# Mutations in an antibody Fv against a Balneolaceae N-acetyltransferase domain

A lysine on a helix of the target, with acidic and hydrophobic neighbours, marks the site examined here. The target is an N-acetyltransferase domain-containing protein from Balneolaceae, possibly a single domain of it, and the binder is an antibody Fv.

Target sequence: MKLFDLKTGDWIEAEISLASNKDIDQIKFSKEFLFDWSQEKSNSVFKILERSSGNILGLISVTDFAKELRIHINLLEVSKPNTGRNKRIEGIAGRLISFVVKESFKKGYNGFVSLRPKTALVKHYKTKYGFKELGKVMVIDGIDALQLIRKFDKQ

Starting design: VH: QVQLVQSGAEVKETGESLNISCKVSGNTSTFSVVSWVRQMPGNGLEWMGRIRPSFSNTNYRPSFQGHVTISADKSTSTAYLQWRSLKASDTAMYYCARMPSHERPDPDEDSDVDIWGQGTMVTVSS VL: EIVMTQSPLTLPVTPGAPASISCRSSQSLLNGFGKNDLDWYLQKPGQSPQLLIYLVSNRASGVPDRFSGSGSGTDFTLKISRVEAEDVGVYYCMQVLGYIDFGQGTRLEIK

In silico complex, binder last:
Amino acid sequence: MKLFDLKTGDWIEAEISLASNKDIDQIKFSKEFLFDWSQEKSNSVFKILERSSGNILGLISVTDFAKELRIHINLLEVSKPNTGRNKRIEGIAGRLISFVVKESFKKGYNGFVSLRPKTALVKHYKTKYGFKELGKVMVIDGIDALQLIRKFDKQ
Amino acid sequence: QVQLVQSGAEVKETGESLNISCKVSGNTSTFSVVSWVRQMPGNGLEWMGRIRPSFSNTNYRPSFQGHVTISADKSTSTAYLQWRSLKASDTAMYYCARMPSHERPDPDEDSDVDIWGQGTMVTVSS
Amino acid sequence: EIVMTQSPLTLPVTPGAPASISCRSSQSLLNGFGKNDLDWYLQKPGQSPQLLIYLVSNRASGVPDRFSGSGSGTDFTLKISRVEAEDVGVYYCMQVLGYIDFGQGTRLEIK
Repeated sequence: MKLFDLKTGDWIEAEISLASNKDIDQIKFSKEFLFDWSQEKSNSVFKILERSSGNILGLISVTDFAKELRIHINLLEVSKPNTGRNKRIEGIAGRLISFVVKESFKKGYNGFVSLRPKTALVKHYKTKYGFKELGKVMVIDGIDALQLIRKFDKQ
Repeated sequence: QVQLVQSGAEVKETGESLNISCKVSGNTSTFSVVSWVRQMPGNGLEWMGRIRPSFSNTNYRPSFQGHVTISADKSTSTAYLQWRSLKASDTAMYYCARMPSHERPDPDEDSDVDIWGQGTMVTVSS
Repeated sequence: EIVMTQSPLTLPVTPGAPASISCRSSQSLLNGFGKNDLDWYLQKPGQSPQLLIYLVSNRASGVPDRFSGSGSGTDFTLKISRVEAEDVGVYYCMQVLGYIDFGQGTRLEIK
């Protein structure tokens, strides 16, 4: 897939794959990530990396609740150089969320994805990604999940 | 504790319609899913399809698509399996179940125990 | 649809002896999350099915530790280290990769 580099104005090649325990251990020392990803080793953790450099641009931890036909996002983080006003690579979080939504469709869950955001992020997930509040979690599915893919899977 | 109670046995003829029910009692998750499983006499288990009642999301095994309808009534916490026109080959035991059972990331949620209904025997004579 | 093939279909066992049931899938059950979506069920005579093992090797609540599961990809095994009379019934493997498909069942009998 391609992501846009705001500093160069060029597109870069990126890929999403399962993160190894070695990847998670290396991230611990990079200081590019705020959260302690070692606590996510028991979950399915995906990395998105820049192919040219091998740099990890972001991480997402998920759980497949097949009994409930949903995929739950446990943790999502974009690397520090790619956050804020001066970010280098645009669209990392959207591509990771879109990847999870696509996996939900592939498994026959109708794009059903849930997450538990911090209170400060409820409006962000609602307005940017189209998630809806449901008790203690936020969810997306169906047509809203398809619209998320269309919005964030563009080059 | 969650329980699944199914409607009683049915004796029918080929071409008749039928609607059998599965009432879910006790506390249910917003994400609860009900599956229907067929067991023909002397045979193994066959998954037919599933529904999430709170969102009316349905999935069917392709071989049952168009032959049966899976639906739910959220207000009564009841799932349904319906035939418009029964075949003799529909003679079987039908189970509803909350399955499959899987890992939970939240230790405060209810047990991850599979719950099955008692079964509904359907006999279709030609 | 994923074809699930069990072997043997009937398994007579002397009480106290070990038992082993094979399950093979027509395609890999390794999902995009690095997990194999394979469960095991037991249907005792006259009863509804009950979960034994989920995600290949995890025992369900209340299942004795004489039951164990293993395997990956397309080949999976359920083992009972010492068969007891209460273990009589039909054992099914089940795949959960998208749809749900059961194996044809293995009837465990006391010899």

All structures and outcomes are computed rather than measured, with each effect obtained by comparing predicted interfaces. Binder residues carry H: or L: for the heavy or light chain, and target residues have no prefix. Numbering is sequential along each chain.

In the starting model, H:Val33, H:Pro100 and H:His102 lie against that lysine, Lys67. H:Phe31 covers a patch around Phe112, Val137 and Val139, while H:Arg52 hydrogen-bonds to the backbone of Glu68 and Leu69. L:Phe33 occupies a pocket that includes Phe46, Val62 and Ile71.

Round 1. Carrying H:V33I, H:F55M and L:F33L, the binder is predicted to be about unchanged in binding, and the starting design remains the running best. In CDR-L1, the leucine keeps the backbone hydrogen bond to Ser44 and much of the pocket but no longer reaches Lys107. H:Ile33 loses Lys67 and H:Met55 loses Leu134. A new hydrogen bond from L:Asn31 to Asp64 may offset these losses.

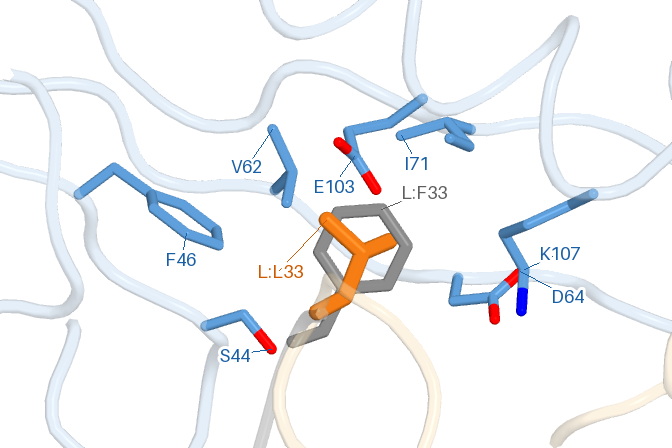
L:F33L among Ser44, Phe46, Val62 and Ile71, with the old side chain gray, the new one orange and target residues blue. Here and below, any dashes link polar atoms that lie close in one sampled model; the description keeps to bonds found in a majority of the models.

Round 2. The H:N57R and L:G32S variant is a keeper: it is predicted to bind far better and becomes the running best. Both original residues only graze the target. The CDR-H2 arginine now rests on Asn110 and forms a salt bridge with Asp141, and the CDR-L1 serine hydrogen-bonds to Glu103. Giving these carboxylates partners probably helps, although the two contributions cannot be separated.

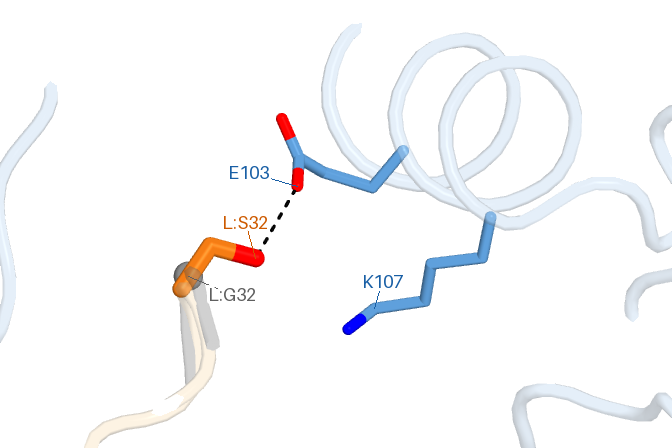
L:G32S beside Glu103 and Lys107.

Round 3. As a result of H:R52F, H:M99E, H:H102W and L:S32K, predicted affinity decreases sharply, and the set is discarded. The variant cannot be placed reliably on the target, so its contacts are unknown. Phenylalanine cannot supply the side-chain hydrogen bonds of H:Arg52, and lysine may fit poorly where L:Ser32 meets Glu103, but the two changes beside Lys67 could also be responsible.

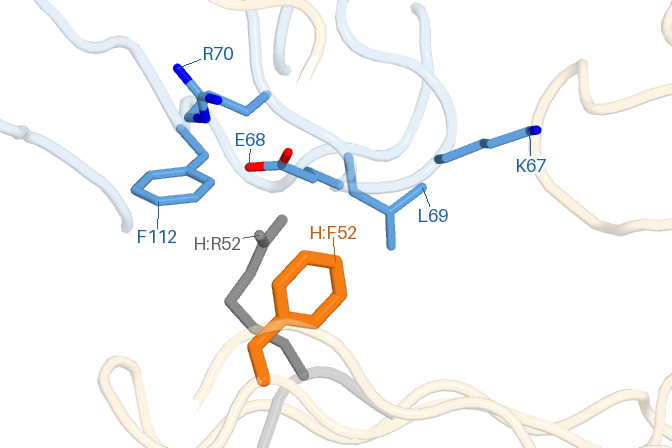
H:R52F with Lys67, Glu68, Leu69, Arg70 and Phe112.

Round 4. For the H:P100V and H:E103Q variant, modelled affinity rises relative to the running best, and both CDR-H3 mutations are kept. Valine, like proline, only brushes Lys67 and Glu68, while glutamine trades contact with Thr63 for a faint one with Phe65. Elsewhere, H:Val33 gains Leu69 and H:Phe55 loses Leu134. These small shifts do not explain the improvement.

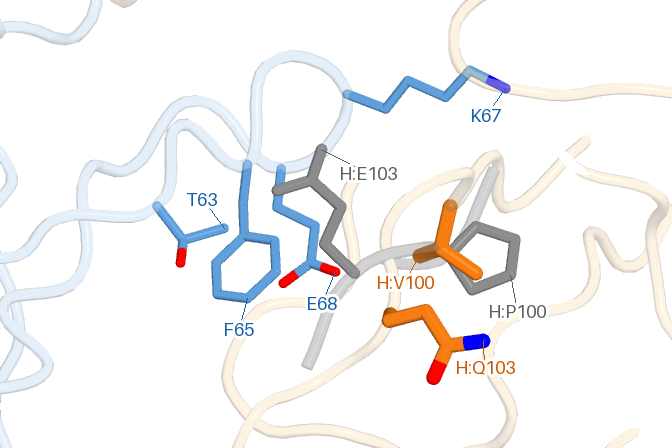
H:P100V and H:E103Q near Thr63, Phe65, Lys67 and Glu68.

Round 5. Judged against the running best, H:D114E, L:F33L and L:D39Y confer greatly diminished binding in the prediction and are dropped. H:Glu114 preserves its salt bridge to Lys67, but L:Tyr39 replaces another with simple packing. L:Leu33 loses Ile71, Glu103 and Lys107. Since that leucine is tolerated in round 1, the missing charge beside Lys67 is the likelier cause.

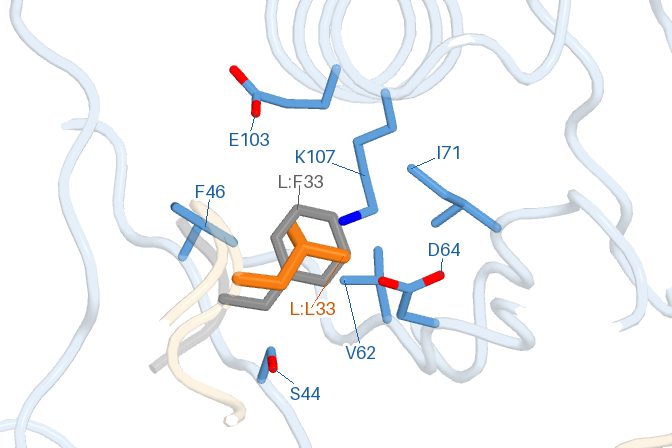
L:F33L with Phe46, Val62, Ile71, Glu103 and Lys107.

Round 6. Carrying H:T30I, H:R52K, H:D108Q and H:E109P, the binder is expected to bind about as well as the running best, which stands. H:Ile30 lies on Leu134 as threonine does, and H:Lys52 bonds to the backbone of Glu68 as well as Leu69. The CDR-H3 changes remove salt bridges to Lys136 and Arg70, suggesting that these are dispensable or compensated here.

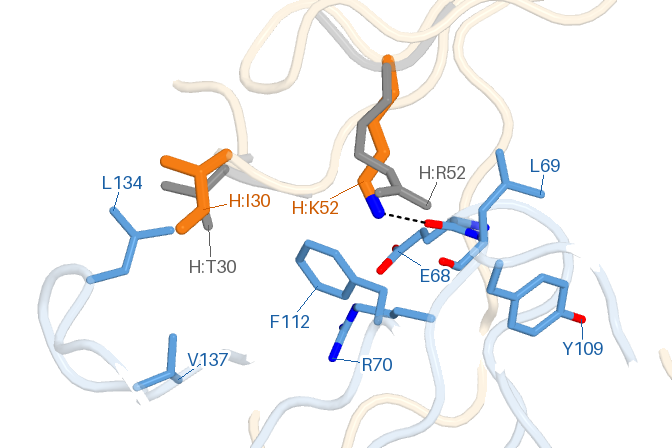
H:R52K and H:T30I with Glu68, Leu69, Phe112 and Leu134.

Round 7. The H:R52K, H:N59G, L:F33K and L:V96I variant is dropped, as it is predicted to bind far worse. No dependable arrangement of the complex emerges. A charged lysine in the largely hydrophobic L:Phe33 pocket is a plausible cause, though effects of H:Gly59 near Leu69, or of L:Ile96 near Ala66 and Lys67, cannot be excluded.

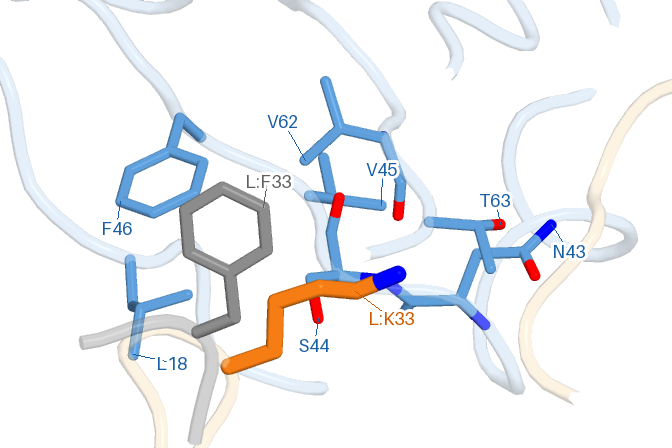
L:F33K laid onto the earlier design's pose, with Ser44, Phe46, Val62 and Thr63.

Round 8. As a result of H:R57D, H:D106F, L:F33Y and L:D39V, computed affinity decreases steeply, and none is retained. H:Asp57 leaves Asn110, H:Phe106 exchanges the Arg116 salt bridge for packing, and L:Tyr33 loses the Ser44 hydrogen bond along with Ile71 and Glu103. Lys67 loses both its salt bridge to L:Asp39 and its hydrogen bond to the framework residue L:Tyr41. Any of these losses could contribute.

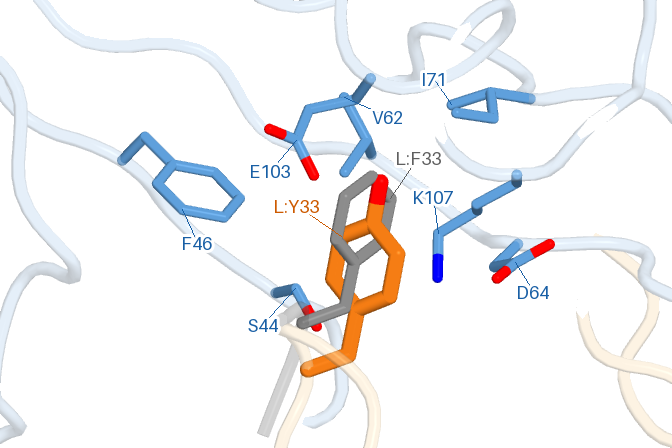
L:F33Y among Ser44, Phe46, Val62, Ile71 and Glu103.

Round 9. For the H:T30I, H:P105T and L:D37L variant, predicted affinity rises, making it the new running best. H:Ile30 stays on Leu134, and neither residue at H:105 holds the target. In CDR-L1, leucine removes a negative charge close to Asp64, which gains a hydrogen bond from L:Asn31. Because the leucine itself makes little contact, relief of repulsion is a reasonable explanation, though it is not tested alone.

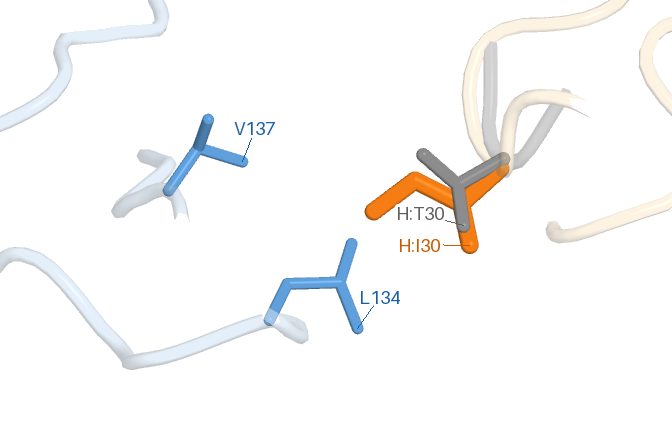
H:T30I beside Leu134 and Val137.

Round 10. Judged against the running best, H:I30R, H:R50Y, L:K35L and L:L37F confer much weaker modelled binding and are rejected. H:Arg30 and H:Tyr50 maintain contact with Leu134 and Leu69 respectively, and the larger L:Phe37 settles against Asp64 and Ala66. The clearest loss is the hydrogen bond from L:Lys35 to the Ser42 backbone, which a leucine side chain cannot make.

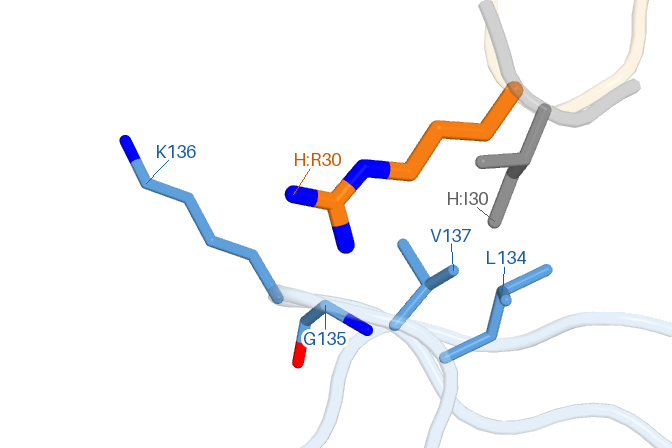
H:I30R with Leu134, Gly135, Lys136 and Val137.

Round 11. Carrying H:F31L, H:F55L, H:H102T and L:F33V, the binder is severely impaired in predicted binding, so the running best stands. L:Val33 reaches only Ser44 and Phe46, H:Leu31 loses Ser114 and Val139, and H:Thr102 lets go of Thr63 and Phe65. H:Leu55 still meets Phe112. Shrinking several side chains together probably leaves too much of the site uncovered.

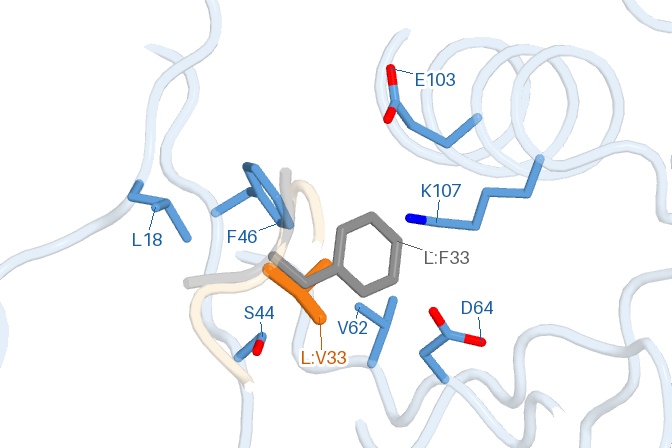
L:F33V with Ser44, Phe46, Val62, Asp64 and Lys107.

Round 12. The H:S54G, L:A60V and L:Y99G variant shows no real gain or loss in predicted binding and is not adopted. These positions, in CDR-H2, CDR-L2 and CDR-L3, make no lasting contact with the target before or after mutation, which fits the outcome. The only addition is a contact between L:Phe33 and Thr63.

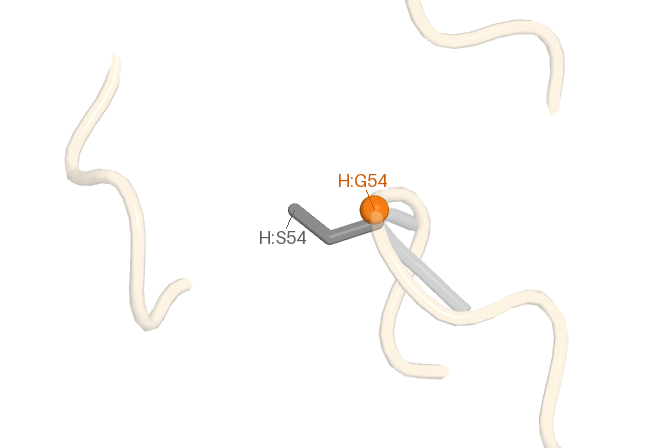
H:S54G, with no target residue near enough to be drawn.

Round 13. As a result of L:K35S and L:M94W, expected affinity decreases greatly, and both are discarded. The short serine gives up the bond to the Ser42 backbone, echoing round 10. Tryptophan lies against Lys67, which methionine hardly reaches, and the L:Tyr41 hydrogen bond to that lysine disappears. Either the lost loop contact or crowding around Lys67 could account for the result.

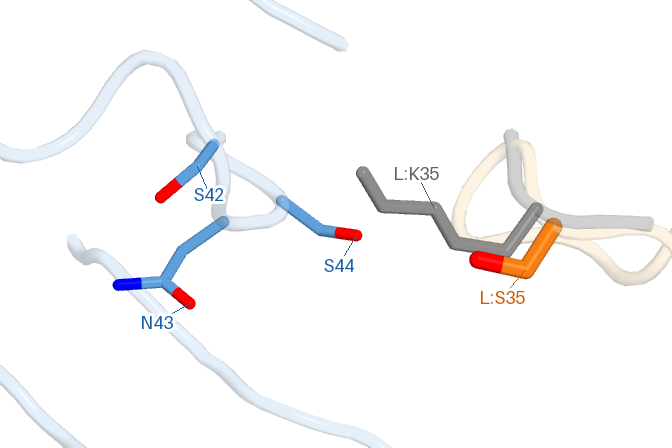
L:K35S beside Ser42, Asn43 and Ser44.

Round 14. For the H:R52W and L:L37V variant, computed affinity falls relative to the running best, and neither is kept. Tryptophan retains a hydrogen bond to the Glu68 backbone but loses the one to Leu69 and the contact with Phe112. L:Val37, like leucine, remains marginal to the interface, so the bulky ring at H:52 seems the more likely cause.

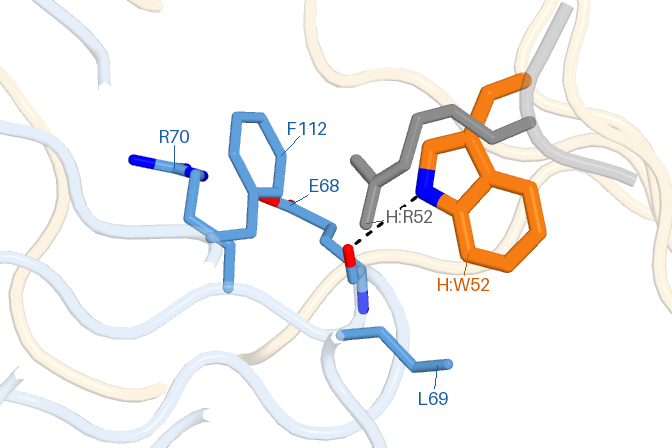
H:R52W with Glu68, Leu69, Arg70 and Phe112.

Round 15. Judged against the running best, H:F31S and L:M94E confer essentially no change in predicted binding and are not carried forward. In CDR-H1, serine abandons the patch around Phe112, Val137 and Val139 and hydrogen-bonds to Glu68 instead. In CDR-L3, glutamate adds a salt bridge to Lys67. The new polar contacts may balance the lost aromatic packing.

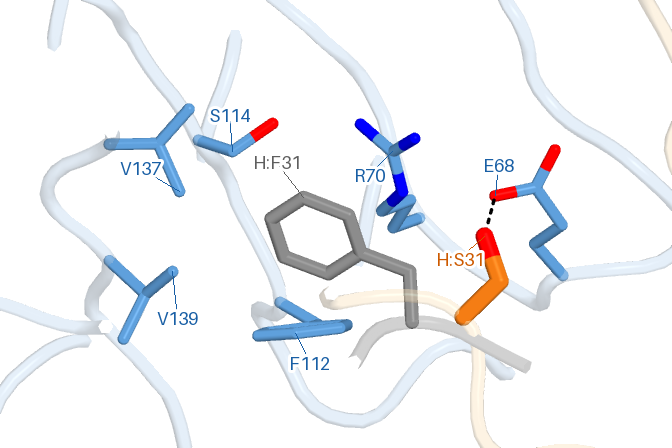
H:F31S with Glu68, Arg70, Phe112, Val137 and Val139.

Round 16. The H:R52K, H:D108Q, H:D114E and L:G98R variant is kept as the running best, since it is predicted to bind better. The longer H:Glu114 forms a salt bridge with Lys67, which the aspartate by now scarcely reaches. H:Lys52 preserves the arginine's contacts, H:Gln108 skims Lys136, and L:Arg98 has no stable partner. The salt bridge and a new backbone hydrogen bond from H:Ser101 to Glu68 may underlie the gain, but no mutation is isolated.

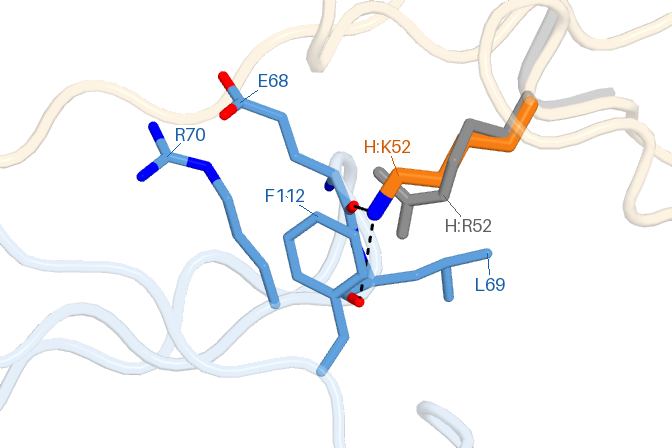
H:R52K with Glu68, Leu69, Arg70 and Phe112.

Round 17. As a result of H:K52R, H:H102L, H:R104K and H:Q108G, predicted affinity roughly holds, and the running best is retained. Arginine meets Glu68, Leu69 and Phe112 just as lysine does, and the three CDR-H3 positions have little or no contact in either form. L:Arg98 gains a hydrogen bond to the Lys106 backbone while H:Gln103 loses one to Asp64, perhaps an even trade.

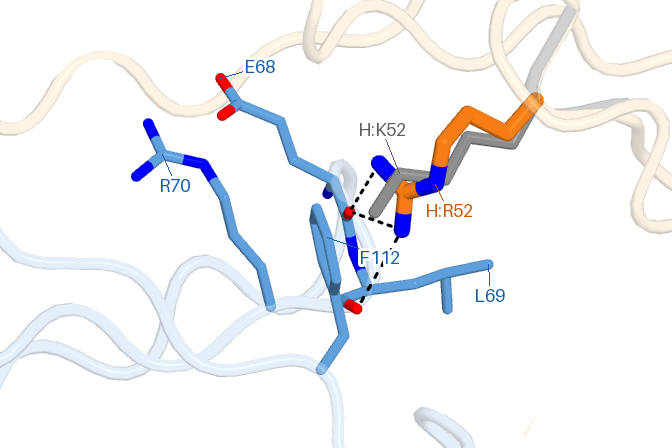
H:K52R with Glu68, Leu69, Arg70 and Phe112.

The best design overall comes from round 16 and is predicted to bind far better than the start, with a confidently modelled interface. It carries H:T30I, H:R52K, H:N57R, H:P100V, H:E103Q, H:P105T, H:D108Q, H:D114E, L:G32S, L:D37L and L:G98R.

Final design: VH: QVQLVQSGAEVKETGESLNISCKVSGNTSIFSVVSWVRQMPGNGLEWMGRIKPSFSRTNYRPSFQGHVTISADKSTSTAYLQWRSLKASDTAMYYCARMVSHQRTDPQEDSDVEIWGQGTMVTVSS VL: EIVMTQSPLTLPVTPGAPASISCRSSQSLLNSFGKNLLDWYLQKPGQSPQLLIYLVSNRASGVPDRFSGSGSGTDFTLKISRVEAEDVGVYYCMQVLRYIDFGQGTRLEIK

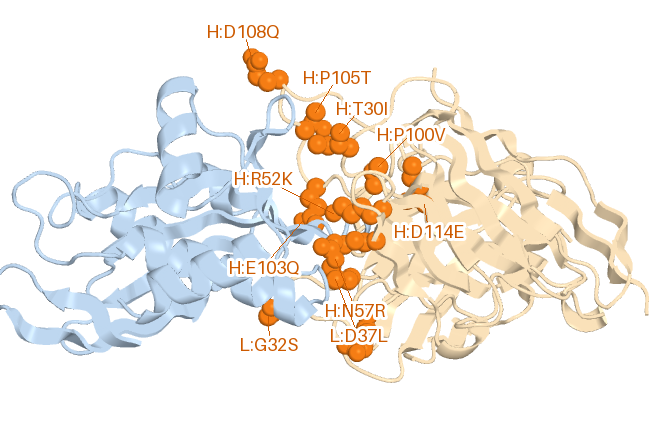
The final complex, with the target pale blue, the binder pale orange and side chains that differ from the start as orange spheres.

The predictions favor a binder that surrounds Lys67 with acidic and hydrogen-bonding groups, here L:Asp39, H:Glu114 and L:Tyr41. Near the target's carboxylates they favor neutral or positive residues: leucine at L:37 beside Asp64, serine at L:32 for Glu103, and arginine at H:57 for Asp141. Long basic side chains suit the accessible backbone, with lysine or arginine at H:52 for Glu68 and Leu69, and lysine at L:35 for Ser42.

Phenylalanines at L:33 and H:31 provide the broadest packing. Each is replaced without predicted loss in one combination, L:33 by leucine and H:31 by serine alongside an added salt bridge to Lys67.

Because every round combines mutations, the cautions are inferences. The predictions disfavor removing the charge at L:39, adding bulk at L:94, replacing L:Lys35, placing an aromatic ring at H:52, and putting a short, charged or hydroxyl-bearing side chain at L:33.